# Changing a nanobody against a Flagellimonas DUF2846 protein

The target is a DUF2846 domain-containing protein from an unclassified Flagellimonas.

Target sequence: MKTTLITFCITLSLLGNTHLSANNGGIDPIQNARVYVYRPANLVGFAWVFNLKLNGEKYAKIRNGKYFVLSLKPGKTTFGIKKKEVTIDLEAGKTYYLRSFIQQGFYIGKLDLVEVTAPFAEQEFARKPMKLVAKE

Starting nanobody, numbered sequentially rather than by an antibody scheme: QVQLQESGGGLVQAGGSLRLSCAASGSISSSTITDWDRQAPGKQRELVATIFSSGTADYADSVKGRFTISRDNAKNTVYLQMNSLKPEDTAVYYCNASYYDDSLQARRYWGQGTQVTVSS

Co-folded model of the target and the binder:
């Protein structure tokens, strides 16, 4: 219901609206969740492009060694690649990290998508070269 | 609980430089990620630079080689050095940073933005 309000508030921030988070001791000025989607660099399957689905619909492409950042409305949201799904009840002002990767298997690698904690993701960003890209 | 204050925006000629600052105050916990986003009139907000707690930095392709993000932990301040500015860099620049709580969930705080205008 309030998607229009979120867009309106973003526009009004360019005009100096006094109702936006001017006194924001703990209230984020943006009503969306911020979601980092990343794929650590791996020589196995490096040319394979993962198709990220958002609530069942093709939404983005995830390339080896890349990441992008999403701004998504609060609420239950299902992220998927092939048959793997993660459902998160996204909260306004919170940040989430989704790790996509090829898990080494005995015969073939398996695609996986998992939510990880901020400390885990931060350690990976520090150790593994990943490049920021725009959502495709 | 955390307040972010941007400064250093303004009017500058194409080819010039500006340095933006983002000072954090309040109930500061460990920072995980600090970003600079920008939003030009009529465009969607875009991420331009990221610095992780390790000090590793990353940049959008449109600013790579021209912008440098850095952090001074003693001052709880993150900087964005913007060189070789172009008219297309004109935007409101927003500092935003995550700090995680006791449950290891990141909570993101935003500044109010600082205007950067690059004249041709």
């Amino acid at each position: 219901m309030k998607t229009t309000l979120i867009t309106f508030c973003i526009t009004l921030s360019l005009l100096g609206n006094t109702h936006l988070s001017a006194n924001n001791g703990g209230i984020d000025p943006i009503q969306n969740a911020r979601v980092y989607v990343y794929r650590p660099a791996n020589l196995v399957g490096f040319a394979w492009v993962f198709n990220l689905k958002l609530n069942g619909e093709k939404y983005a492409k995830i390339r080896n060694g890349k990441y992008f950042v999403l701004s998504l409305k609060p609420g239950k949201t299902t992220f998927g690649i092939k048959k793997k799904e993660v459902t998160i009840d996204l909260e306004a002002g919170k940040t989430y990290y989704l790790r996509s990767f090829i898990q080494q298997g005995f015969y073939i690698g398996k695609l996986d998508l998992v939510e990880v904690t901020a400390p885990f993701a931060e350690q990976e960003f520090a150790r593994k070269p990943m490049k920021l890209v725009a959502k495709e | 609980q955390v307040q972010l204050q941007e400064s250093g925006g303004g009017l500058v000629q194409a080819g010039g430089s500006l340095r933006l600052s983002c000072a954090a105050s309040g109930s500061i916990s460990s920072s995980t990620i600090t970003d600079w986003d920008r939003q030009a009139p009529g465009k969607q907000r875009e991420l331009v630079a990221t610095i992780f707690s390790s000090g590793t930095a990353d940049y959008a392709d449109s600013v790579k080689g021209r912008f440098t993000i850095s952090r001074d932990n003693a001052k709880n301040t993150v900087y964005l050095q913007m060189n070789s500015l172009k008219p297309e860099d004109t935007a409101v620049y927003y500092c935003n940073a995550s700090y995680y709580d006791d449950s290891l969930q990141a909570r993101r705080y935003w500044g109010q933005g600082t205007q950067v205008t690059v004249s041709s």

Every structure and binding effect described here is computed, not measured.

## Variant 1: S53Y, L104Q, Y109S

In the starting nanobody, our first reference, CDR2 residue S53 hydrogen-bonds to target E122. In CDR3, L104 grazes target T117 to P119, and Y109 rests on target G26. Following these changes, the complex shows impaired predicted binding. The variant cannot be placed reliably on the target, so no particular contact can be blamed.

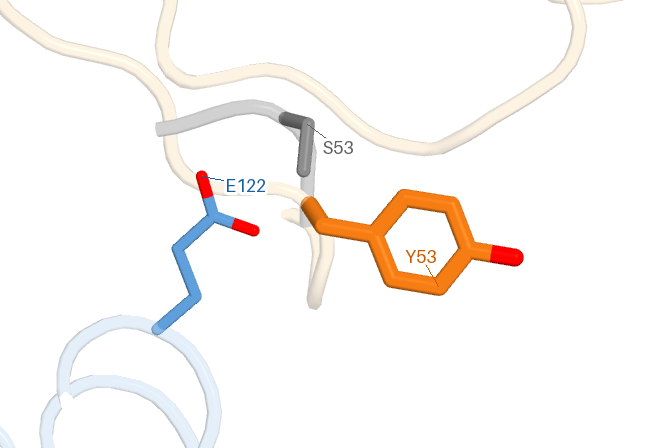
S53Y near target E122, with the old side chain gray, the new one orange and the target blue. The close-ups each come from a single predicted structure, whose polar contacts are dashed; the description keeps to bonds found in a majority of the models.

## Variant 2: L104G, R107N, R108K

Within CDR3, L104 and R107 touch the target lightly, while R108 hydrogen-bonds to target Y36, T95 and G93 and lies against target R34. Predicted affinity declines from the reference. The binding geometry is uncertain, though lysine may be unable to reproduce arginine's hydrogen bonds.

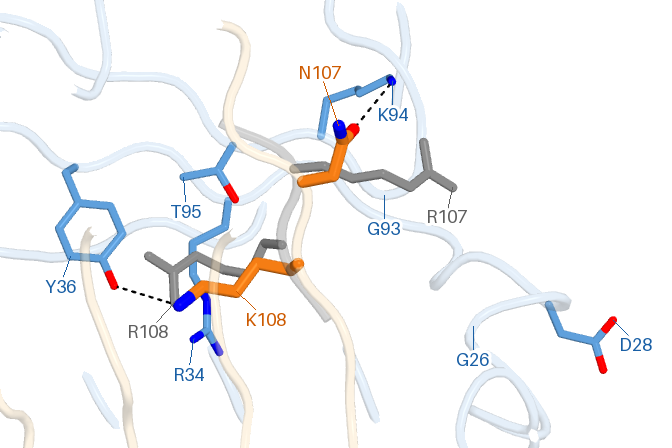
R108K and R107N with target R34, Y36, G93 and T95.

## Variant 3: D58W, Y59W

In CDR2, D58 hydrogen-bonds to target Y67 and the backbone of target L132, which binder Y59 brushes. In the prediction, the pair seems to hurt binding. No dependable arrangement emerges; adjacent tryptophans may be too bulky.

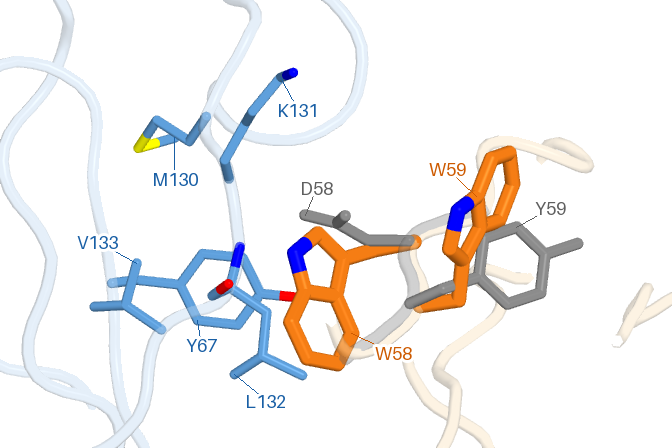
D58W and Y59W, overlaid on the reference pose, near target Y67, M130 and L132.

## Variant 4: R108Q

Binder R108 makes its hydrogen bonds while holding a positive charge beside target R34, also positive. With R108Q, the nanobody is predicted to bind more tightly than the reference.

The pose shifts. Q108 keeps the backbone bond to target G93 and bonds to the backbones of target N32 and K94, while binder K64 no longer sits close to target K131. Reduced charge repulsion is a plausible reason in this setting. This variant becomes the reference.

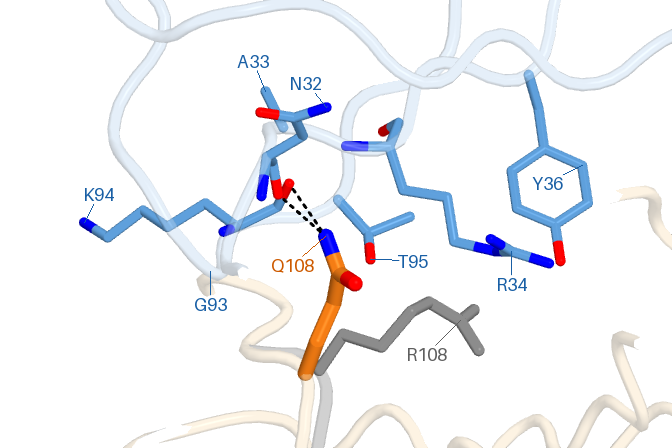
R108Q among target N32, R34, G93 and K94.

## Variant 5: S53H, Q108Y

Binder S53 bonds to target E122, and Q108 to the target backbone at N32, G93 and K94. The bottom line is much poorer predicted binding. There is no trustworthy pose to inspect, but rings may fit badly at one or both of these polar contacts.

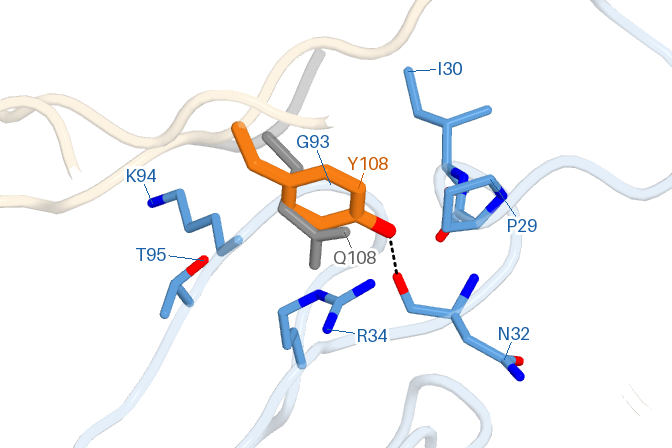
Q108Y near target N32, R34 and K94.

## Variant 6: I33V, T50A, T56S

CDR1 residue I33 lies against target Y97. In CDR2, T50 skims target Y67 and T56 has no lasting partner. After these changes, modelled binding is impaired. V33 meets target Y36 instead, the pose moves, and framework W110 leaves target P29. Trimming these side chains may loosen the fit.

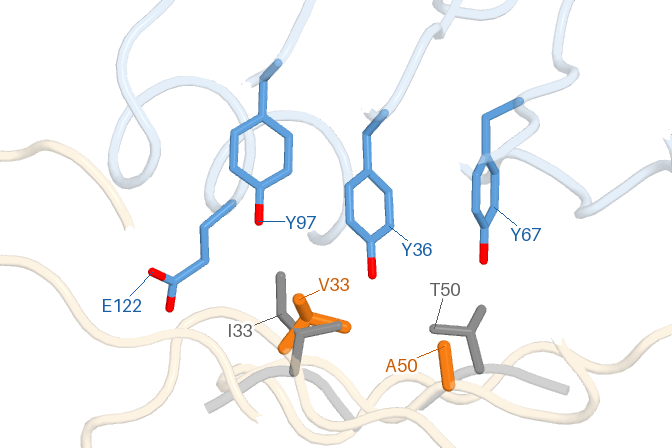
I33V and T50A with target Y36, Y67 and Y97.

## Variant 7: S53I

Binder S53 hydrogen-bonds to E122 on a target helix. Computed affinity for S53I falls below the reference. Isoleucine touches the same glutamate but has no hydroxyl, so the lost bond probably explains the cost here.

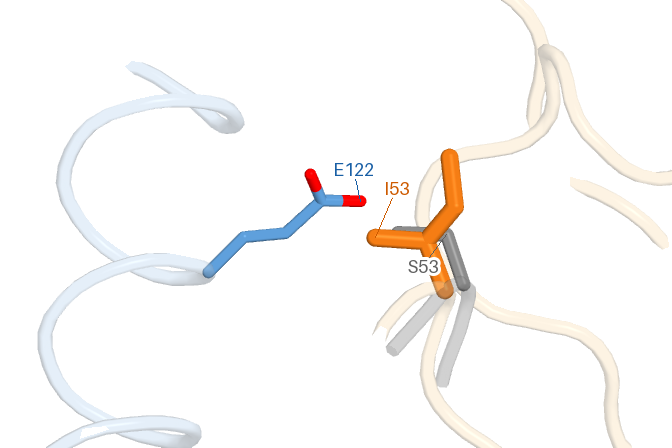
S53I beside target E122.

## Variant 8: S98A, D101E, Q105R

In CDR3, S98 hydrogen-bonds to target T95, D101 has no stable contact, and Q105 just reaches target K94. Together, the changes seem to help predicted binding.

The longer E101 forms a salt bridge with target K94, while R105 bridges to target E115 and lies on target Y96. Binder L104 gains a backbone bond to target A118. These gains likely outweigh the hydrogen bonds lost at binder positions 98 and 108, though no change is isolated. All three enter the reference.

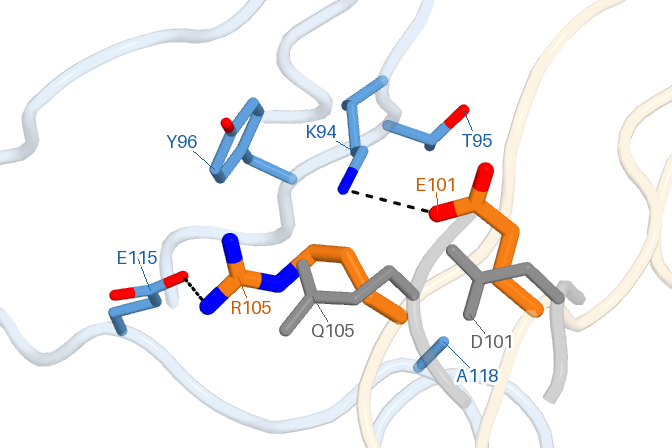
Q105R and D101E with target K94, Y96 and E115.

## Variant 9: T56V, D58F, L104G

Binder T56 lacks a steady partner, D58 bonds to target Y67 and L132, and L104 rests on target T117. The resulting nanobody is predicted to bind far more tightly than the reference.

F58 nestles against target Y67, F125 and M130, V56 reaches target A126, and G104 keeps the backbone bond to target A118. Binder T50 also gains a hydrogen bond to target Y67. Covering this largely hydrophobic patch with nonpolar side chains probably helps, but the credit belongs to the whole set, which is carried forward.

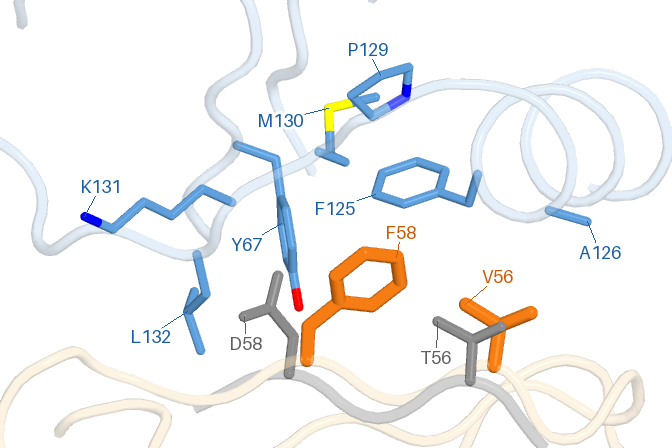
D58F and T56V with target Y67, F125, A126 and M130.

## Variant 10: I33L, R105V, R107T

Binder I33 now touches target Y36, R105 pairs with target E115, and R107 lies against the like-charged target K94. The net result is poorer computed binding. L33 adds contact with target Y97 and T107 hydrogen-bonds to target K94, but valine cannot keep the salt bridge, which may matter more.

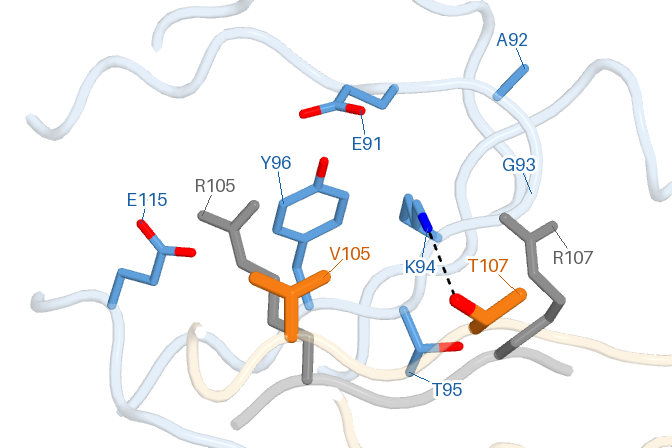
R105V and R107T near target K94, Y96 and E115.

## Variant 11: S54K, Y59F, E101L

Binder S54 and Y59 graze target A126 and L132, respectively, and E101 pairs with target K94. Following these changes, predicted binding weakens. K54 and F59 remain marginal, while L101 touches the lysine without complementing its charge, a likely source of the loss.

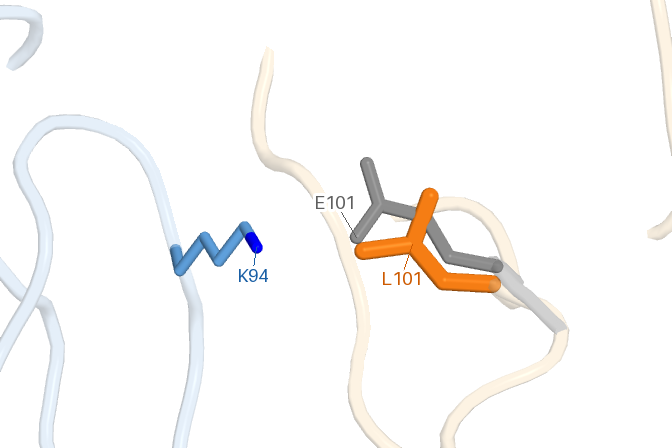
E101L beside target K94.

## Variant 12: F58L

Binder F58 contacts target Y67, F125 and M130. With F58L, expected affinity declines from the reference. Leucine misses the methionine, and contacts elsewhere lapse, including binder T32's bond to target E122. This single change suggests that the patch prefers phenylalanine's broad ring to a smaller hydrophobic group.

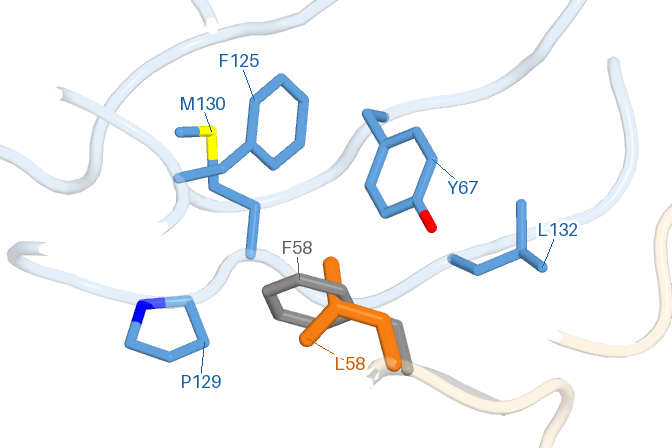
F58L with target Y67, F125 and M130.

## Variant 13: F58T, G104M, A106G

Binder F58 covers that same patch, while G104 and A106 make backbone bonds to target A118 and T95. The changes seem to hurt modelled binding. Both backbone bonds survive, and T58 hydrogen-bonds to target Y67 but leaves target F125 and M130 behind. Lost nonpolar contact is again the likely cost.

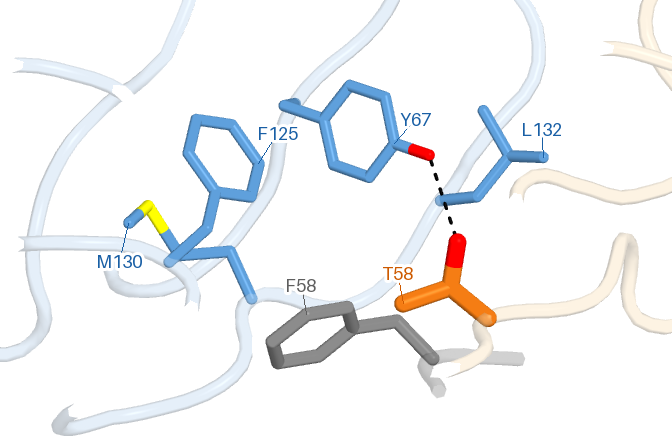
F58T with target Y67, F125 and M130.

## Variant 14: I33R, N96Q, A98V

Binder I33 sits on target Y36. In CDR3, N96 brushes target R34 and Y36, and A98 brushes target T95. This variant is predicted to be a far looser binder than the reference.

R33 and Q96 hydrogen-bond to target Y36 and R34, yet binder T50 loses its bond to target Y67 and V56 leaves target A126. The larger side chains may disturb how CDR2 seats.

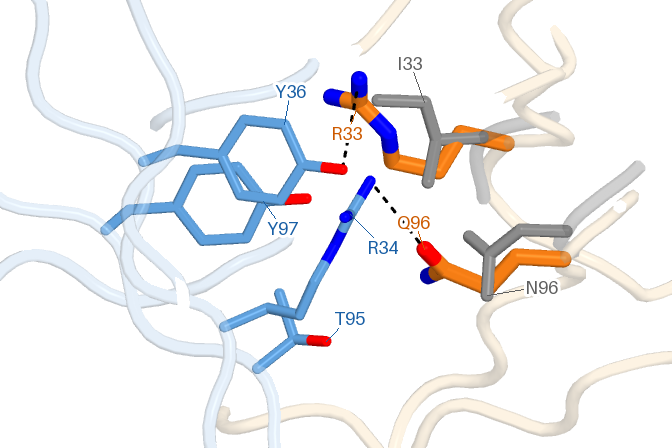
I33R and N96Q near target R34, Y36 and Y97.

## Variant 15: D35T, T50I, F52Y

Binder D35 forms a salt bridge with target R34 and bonds to target Y36. T50 bonds to target Y67, and F52 leans on target E122 and F125. Overall, predicted binding is much poorer. No reliable placement is found; removing the charge at 35 and the hydroxyl at 50 could both contribute.

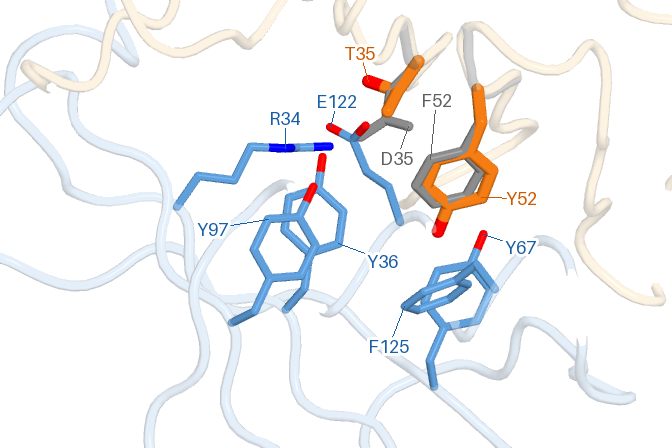
F52Y and D35T, overlaid on the reference pose, with target R34, Y36, E122 and F125.

## Variant 16: F52K, Y100V, Q108D

Binder F52 and Y100 together cover target A118, P119, E122 and F125, while Q108 bonds to the target backbone at N32 and G93. After these changes, computed binding is severely impaired. The pose is unresolved, but stripping both aromatic rings from the target's helical surface is plausibly costly.

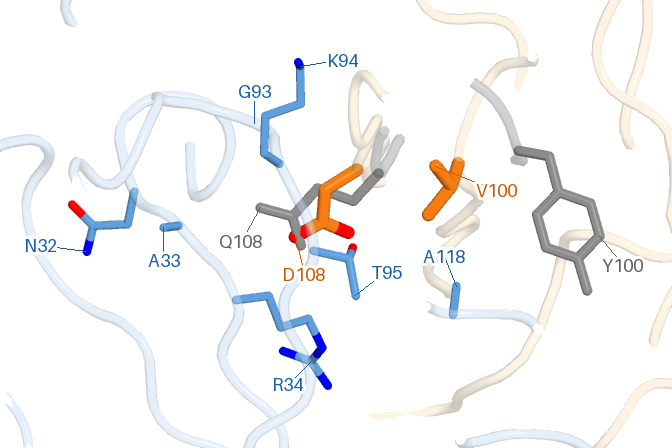
Q108D and Y100V, overlaid on the reference pose, with target N32, R34 and A118.

## Variant 17: R107W

Binder R107 rests against target K94 despite their shared charge. Predicted affinity for R107W drops far below the reference. W107 contacts target G93 and K94, while binder T32 loses its bond to target E122 and E101 packs less against the lysine. These modest shifts do not readily explain so large a loss.

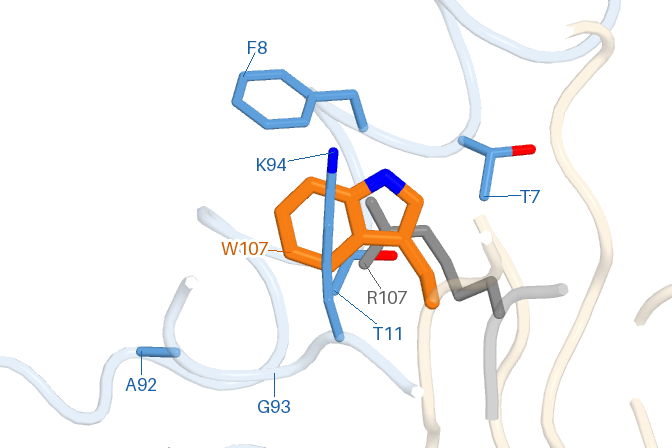
R107W near target A92, G93 and K94.

## Variant 18: S53I, Q108R

In this reference, binder S53 only grazes target E122, and Q108 bonds to the target backbone at N32 and G93. The pair seems to help predicted binding, and both changes are kept.

I53 has no persistent contact, while R108 recovers its bonds to target Y36 and T95 and also packs against Y36, despite the nearby target R34. Earlier, single changes favored serine and glutamine at these positions. Serine now has no hydrogen bond to lose, and the remodelled interface may suit arginine better, but the two effects cannot be separated.

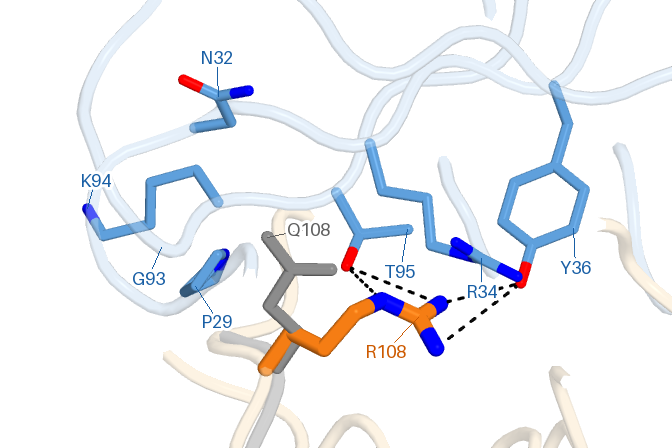
Q108R among target R34, Y36, G93 and T95.

## The resulting design

Variant 18 is the best overall, with far better predicted binding than the start. It carries S53I, T56V, D58F, S98A, D101E, L104G and Q105R.

Final sequence: QVQLQESGGGLVQAGGSLRLSCAASGSISSSTITDWDRQAPGKQRELVATIFISGVAFYADSVKGRFTISRDNAKNTVYLQMNSLKPEDTAVYYCNAAYYEDSGRARRYWGQGTQVTVSS

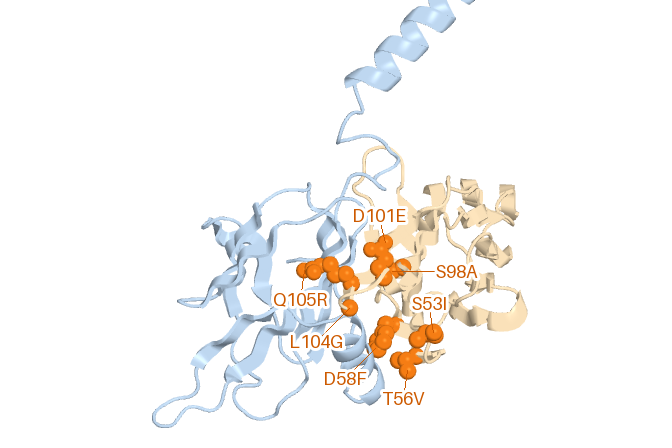
The final complex, with the target pale blue, the binder pale orange and side chains differing from the start as orange spheres.

## What this target wants

The predictions favor nonpolar cover over target Y67, F125, A126 and M130, supplied by binder F52, V56 and F58, with Y100 against target A118 and P119. Phenylalanine at 58 has the most direct support.

They also favor complementary charges: acids at binder 35 and 37 for target R34, glutamate at 101 for target K94, and arginine at 105 for target E115. The binder backbone at 106 and 108 bonds to target T95 and G93. Much of this rests on grouped changes or modelled contacts alone. Position 108 suits a long hydrogen-bonding side chain, glutamine or arginine depending on its surroundings, and serine at 53 appears useful while it bonds to target E122.

The predictions argue against shrinking binder F58 or placing tryptophan at 107. They also disfavor combinations that remove salt bridges, strip the rings at 52 and 100, or enlarge binder residues 33, 96 and 98.